Side-chain swaps in a minibinder against a peptidase C51 domain-containing protein

The target is the peptidase C51 domain-containing protein from Astrithrvirus.

Target sequence: MMHDKAAEYIGINAERKRGLMNYYNENCARFVKPSRRYYIKDGDNWCAMFTSVIANMYGLSPDQFPYEVSVGEQVKLARQMGIYTANMELAKPDDLIIFDWQGVNGWPDHVGFIKEIKNGVITTIEGNYKGTVGGRIIAMNSKFINGVIRL

Starting minibinder sequence: QARLTLRELPDLVRRLAQEAAQRMVALGIDASDEELDYGAYSEDDEGESEEENQRKLRRMAEKYRRMIEALDALANQ

Folding the sequences together gives this model.
């Protein structure tokens, strides 16, 4: 599953992070509309990039996955594809969980993979979590959850 | 000490964090903060050894065990 592949990167160092950014720029950025295409740089937020890299390594086409480097643009694309929902009861492992930690204008600011959902609790795997690939445990009813992208 | 590898320690930490969070939910306590991470460490530590990573993960496991004990004590009040 995609979350198993993502878990292989837990704790990566700066050299390996740069390798993921290079992979995105070479293999994923091409799927973004030319007028919006962006090559990720060191210092940029990279959680959406990480989801795109893992999805690409897993073999998802741009018809199946919203390739993006911006969380907000990724969610916008997912809505256009008809695969976004705020209904957390529909969430499954390998879906993308979307966070809005700042609460400003409802613009989402983090994304990760759902690894597991059990007893009202979600386990995630996220890029750019404390500067690396990591994960968190969060209640399914948390106010910080914006929704999911169904994959 | 048990022969827990870097791979086995993340699984242990994850399960303990899940159990702590599940107990919080059962007690009606807000479990949505970031204190319940399970596998992150600083990327700026390029030279970090396997022993250092294991020590970090063991500290996380101990933290979650203490949380579980406290939550179980609350549940028995």
């Amino acid at each position: 599953m995609m979350h198993d592949k993502a878990a292989e990167y837990i704790g990566i160092n700066a050299e390996r992070k740069r390798g993921l950014m290079n992979y995105y720029n070479e293999n994923c950025a091409r799927f973004v509309k030319p007028s919006r295409r962006y090559y990720i740089k060191d210092g940029d937020n990279w959680c959406a990039m990480f989801t795109s890299v893992i999805a690409n390594m897993y073999g998802l086409s741009p018809d199946q996955f919203p390739y993006e480097v911006s969380v907000g643009e990724q969610v916008k694309l997912a809505r256009q594809m008809g695969i976004y929902t705020a209904n957390m009861e529909l969430a499954k492992p390998d879906d993308l969980i979307i966070f809005d930690w700042q609460g400003v204008n409802g613009w989402p600011d983090h994304v990760g993979f759902i690894k597991e959902i059990k007893n009202g609790v979600i386990t995630t795997i996220e890029g750019n979590y404390k500067g690396t690939v990591g994960g968190r445990i969060i209640a399914m009813n948390s106010k910080f959850i914006n929704g999911v992208i169904r994959l | 000490q048990a022969r827990l590898t870097l791979r086995e320690l993340p699984d242990l930490v994850r399960r303990l964090a899940q159990e702590a969070a599940q107990r919080m939910v059962a007690l009606g306590i807000d479990a949505s903060d970031e204190e319940l991470d399970y596998g992150a460490y600083s990327e700026d530590d390029e030279g970090e050894s396997e022993e250092e990573n294991q020590r970090k993960l063991r500290r996380m496991a101990e933290k979650y065990r203490r949380m579980i004990e406290a939550l179980d004590a609350l549940a028995n009040q």

All structures and binding effects described here are predicted by computation, and none has been measured.

1. The first variant carries E34Y/L36H. Binder loop residue E34 has no stable partner, while strand residue L36 rests against target I137 and shares a backbone hydrogen bond with it. Introduced into the binder, the pair leaves predicted affinity about the same and is not kept. Y34 only grazes the target, and H36 loses the packing but retains the hydrogen bond, suggesting that this packing is dispensable.

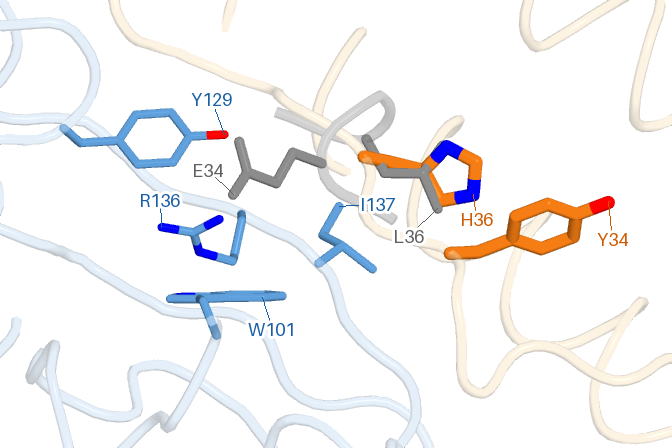
E34Y/L36H near target W101, Y129, R136 and I137, with old side chains gray, new ones orange and target residues blue. Each close-up shows one of several predicted models, with close polar atoms joined by dashes; the discussion ignores those that don't recur across predictions.

2. R14Y/L36W/E43Q again alters binder L36, along with helix residue R14, which forms a salt bridge with target E116 beside the like-charged K115, and loop residue E43, which touches target N13, A14 and G131. Following these swaps, the binder is expected to bind about as strongly as before, so the starting design stays. Y14 hydrogen-bonds to E116, W36 preserves leucine's contacts, and Q43 makes only glancing ones. Gains and losses may offset each other.

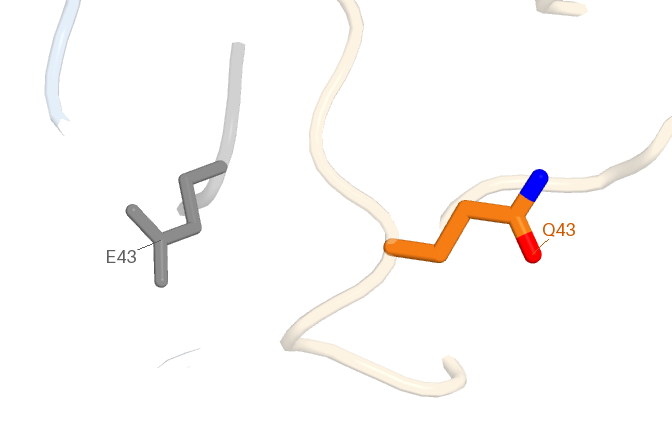
E43Q, with the old binder superposed on the new pose and no target residue near enough to draw.

3. Y41S/E46D changes two binder loop residues: Y41 lies against target G11, and E46 sits near the like-charged target E15. Applied to the best design so far, the pair disfavors predicted binding and is dropped. No reliable bound structure emerges, so loss of the aromatic ring is only a possible cause.

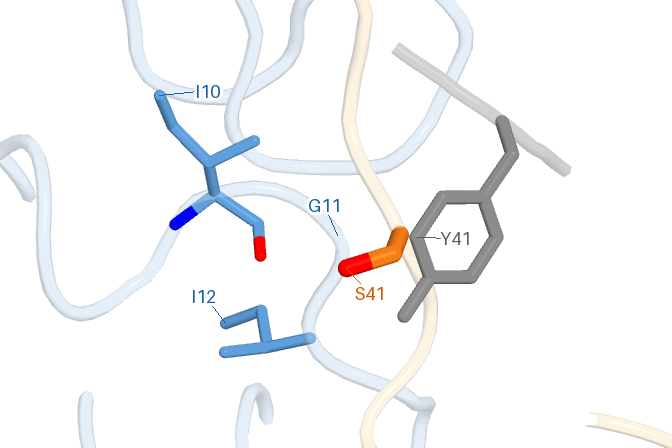
Y41S, superposed on the earlier pose, beside target I10, G11 and I12.

4. R14E/G39A reverses the binder charge next to target K115 and E116, and adds a methyl group to a strand glycine that skims target I10, G11 and V133. In comparison to the best design so far, this variant shows a gain in predicted affinity, and both swaps are carried forward. E14 forms a salt bridge with K115, although it now lies near the like-charged E116, and A39 packs against target I10 and G134. Either the new charge pairing or a better-packed, less flexible strand could be responsible.

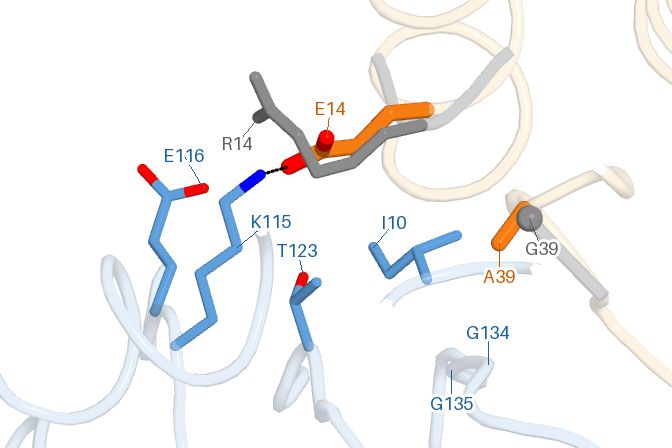
R14E/G39A with target I10, K115, E116, T123, G134 and G135.

5. E46D alone shortens a binder loop residue that now has no lasting contact with the target. Against the best design so far, it is computed to be roughly equivalent and is not adopted. D46 finds no partner either, which points to Y41S as the likelier liability in variant 3.

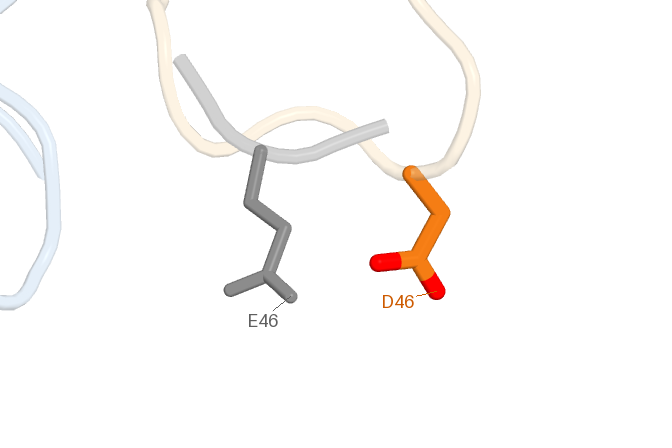
E46D, with the old binder superposed on the new pose and no target residue within drawing range.

6. A21L/D37P/E46D combines that swap with changes to binder helix residue A21, which touches target V121 and I137, and strand residue D37, which meets target Y129 and forms a salt bridge with K130. Introduced together, they give a greatly improved predicted affinity, and all are kept. The binder shifts: L21 additionally reaches target I138, binder A17 settles against I137, and P37 keeps the Y129 contact without the salt bridge. Leucine plausibly fills the hydrophobic patch better, while proline may stiffen the strand, but their contributions cannot be separated.

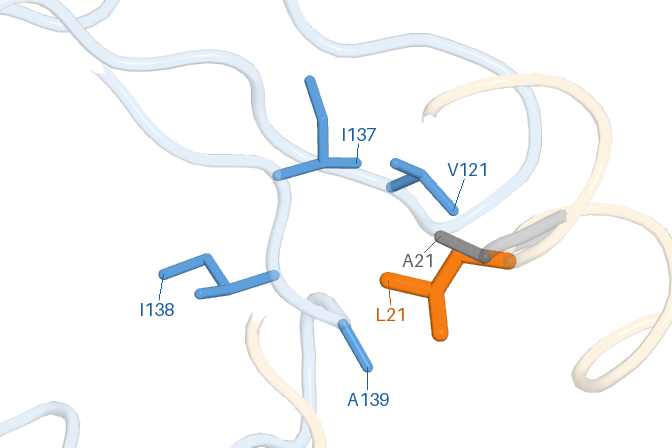
A21L with target V121, I137, I138 and A139.

7. E14L/L21F replaces the binder's salt-bridge partner for target K115 and enlarges the residue lying on target V121, I137 and I138. Following these swaps, modelled binding is much weaker, and the variant is discarded. L14 scarcely reaches the target. F21 meets the same patch, but the binder moves and its Q18 and Q22 each lose a hydrogen bond. The missing charge, an oversized ring or both may be to blame.

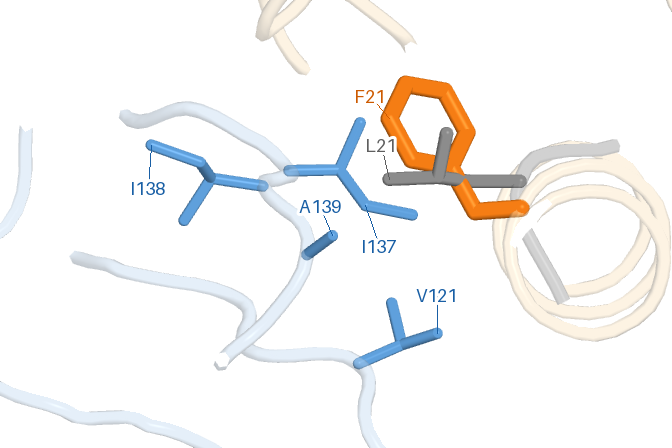
L21F with target V121, I137, I138 and A139.

8. E35V/L36I alters binder loop residue E35, which lies against target W101 and forms a salt bridge with R136, and binder L36, whose backbone pairs with target I137. Applied to the best design so far, it strongly disfavors predicted binding and is set aside. V35 trades the salt bridge for contact with target F144, while I36 keeps the backbone pairing. This variant alone cannot show which swap is costly.

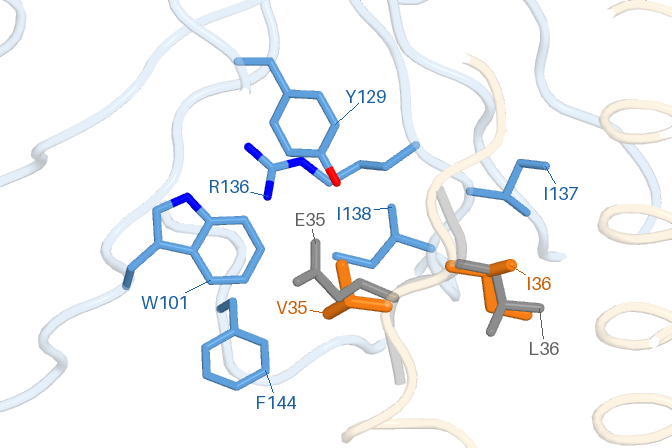
E35V/L36I with target W101, Y129, R136, I137, I138 and F144.

9. Q18S/Q22N/Y38Q shrinks three binder side chains. On the helix, Q18 hydrogen-bonds to target E116 and T123, and Q22 to the backbone of target K118. On the strand, Y38 covers target T123 and G135 to I137 and bonds to the T124 backbone. Compared with the best design so far, the variant shows a large loss of predicted affinity and is dropped. It cannot be placed reliably on the target, perhaps because smaller side chains no longer reach these partners.

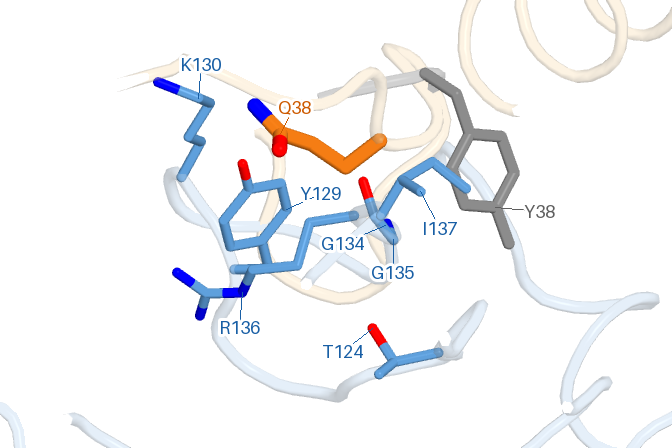
Y38Q, superposed on the earlier pose, with target residues including T124, G135, R136 and I137.

10. L36I alone changes the binder strand residue that pairs with the backbone of target I137. Against the best design so far, predicted binding is much weaker, so leucine stays. The pairing survives, and the scattered contact changes elsewhere do not clearly explain the loss. Histidine and tryptophan are tolerated here in earlier combinations, so branching at the β-carbon may be the difficulty, even though it usually suits strands.

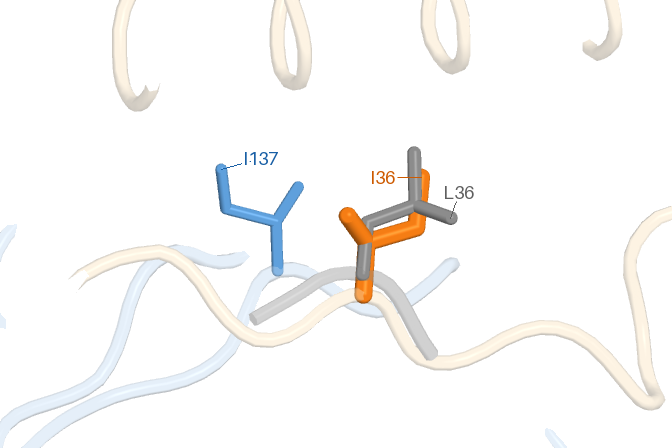
L36I beside target I137.

11. Q18D puts an acid in place of the binder glutamine that bonds to target E116 and T123 and touches I137. Introduced into the binder, it severely compromises predicted affinity and is rejected. D18 loses those contacts and brings a negative charge near E116, so repulsion probably compounds the loss of hydrogen bonds.

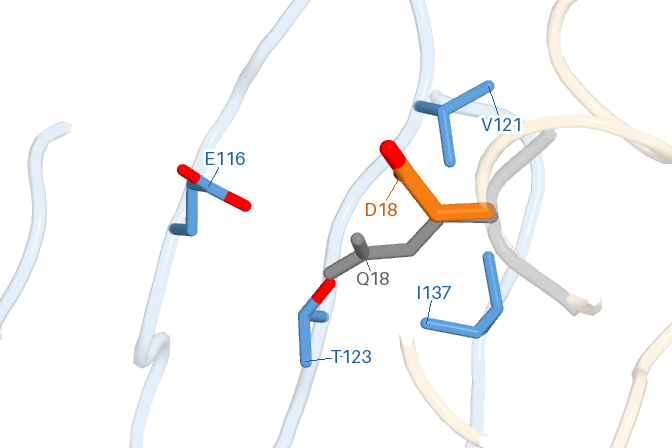
Q18D with target E116, V121, T123 and I137.

12. E35V alone removes the binder glutamate that contacts target W101 and pairs with R136. Following this swap, the binder is predicted to bind more strongly, and V35 is carried forward. Valine nestles among target W101, R136, I138 and F144, where nonpolar packing seems to be worth more than the salt bridge. Together with variant 10, this implicates L36I in the result of variant 8.

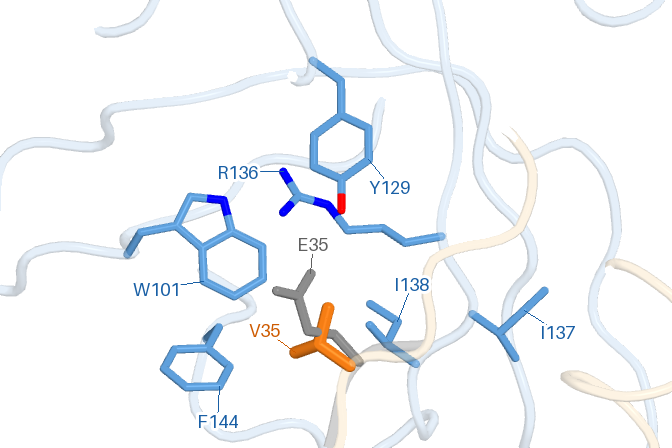
E35V with target W101, Y129, R136, I137, I138 and F144.

13. S32L/A39N enlarges two small binder residues. Loop residue S32 touches target N141 and bonds through its backbone to S142 and K143, while A39 now pairs with the backbone of target G135. Applied to the best design so far, the swaps strongly disfavor computed binding and are not kept. No dependable pose is obtained, so crowding at either site remains a conjecture.

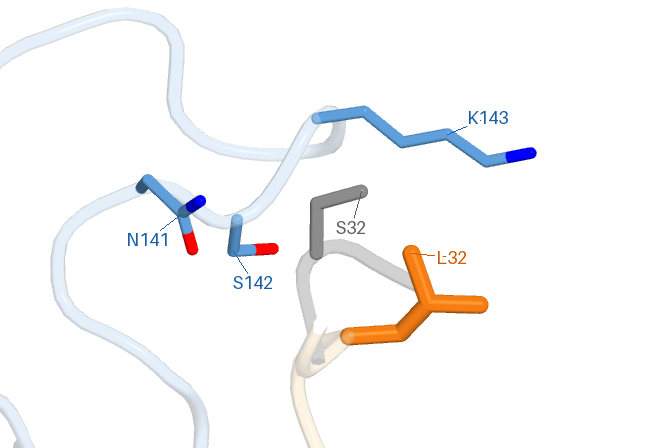
S32L, superposed on the earlier pose, with target N141, S142 and K143.

14. A31V/Y38W enlarges binder loop residue A31, which brushes target A139 and N141, and the binder ring covering target T123 and G135 to I137. In comparison to the best design so far, the variant shows a large loss of predicted affinity and is discarded. V31 packs against A139, and W38 keeps tyrosine's contacts while adding target I10 and K115. The contacts do not account for the loss, although the added bulk may cause strain.

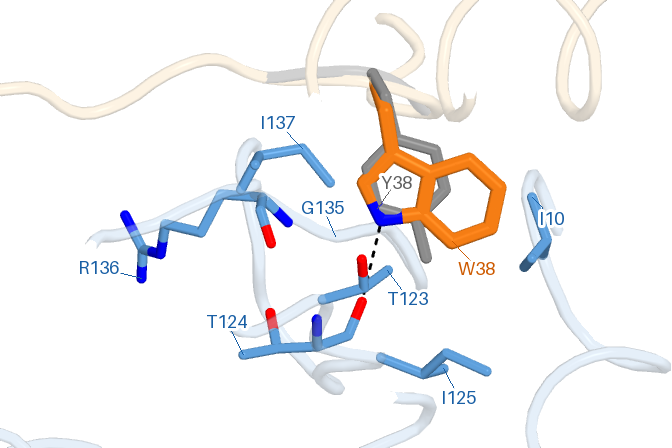
Y38W with target residues including I10, T123, T124, G135 and I137.

15. Y41F removes the hydroxyl from a binder loop residue that now only skirts target K130 and T132. Against the best design so far, predicted binding is about equivalent, and tyrosine stays. F41 rests on target I10 and G11. Read alongside variant 3, this suggests that the ring matters more than its hydroxyl.

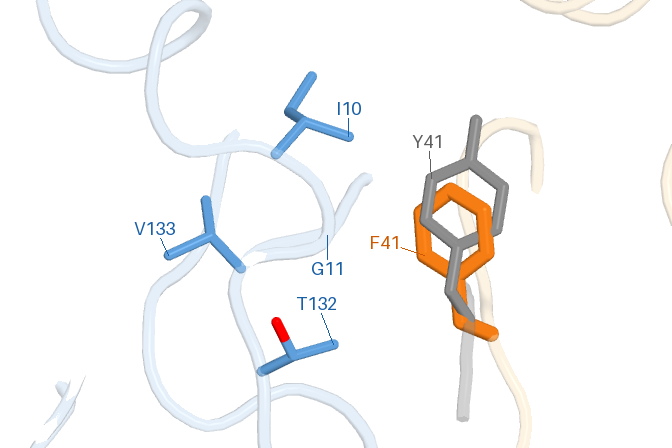
Y41F with target I10, G11, T132 and V133.

16. L21E/Q22L/E43V changes binder L21 on the target's V121, I137 and I138 patch, along with binder Q22 and E43, which bond to the backbones of target K118 and A14, respectively. Introduced together, the swaps greatly reduce predicted affinity and are dropped. No trustworthy complex results. A charge on the hydrophobic patch and the removal of hydrogen-bonding side chains are both plausible causes.

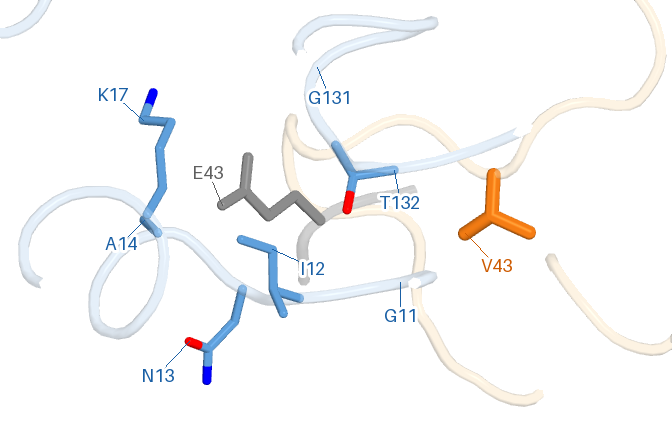
E43V, superposed on the earlier pose, with target residues including I12, N13 and A14.

The best design overall is variant 12, which carries R14E/A21L/E35V/D37P/G39A/E46D. It is predicted to bind far better than the starting design, with a confidently modelled interface.

Final sequence: QARLTLRELPDLVERLAQEALQRMVALGIDASDEVLPYAAYSEDDDGESEEENQRKLRRMAEKYRRMIEALDALANQ

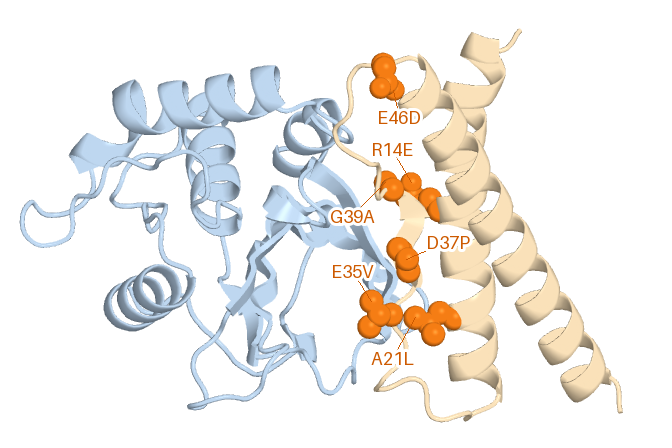
The final complex, with the target pale blue, the binder pale orange and side chains that differ from the start as orange spheres.

The predictions favor a binder whose strand, at positions 36 to 39, pairs with the backbone of target G135 and I137, flanked by medium-sized aliphatic side chains. Binder L21 covers target V121, I137 and I138, and binder V35 meets target W101, R136, I138 and F144. Along the strand, the preferred design has L36, P37 against target Y129, tyrosine at 38 and a small alanine at 39. On the helix, Q18 has the clearest support as a neutral hydrogen-bonding partner for target E116 and T123, while E14 pairs with target K115. Binder Q22, S32 and E43 add polar contacts, although their individual worth is untested, and position 41 accepts either tyrosine or phenylalanine.

The predictions argue most directly against aspartate at binder position 18 and isoleucine at 36. On the less certain evidence of combined swaps, they also discourage leucine at 14, an acid or a large ring at 21, added bulk at 31, 32 or 39, replacing Y38, and removing the ring at 41.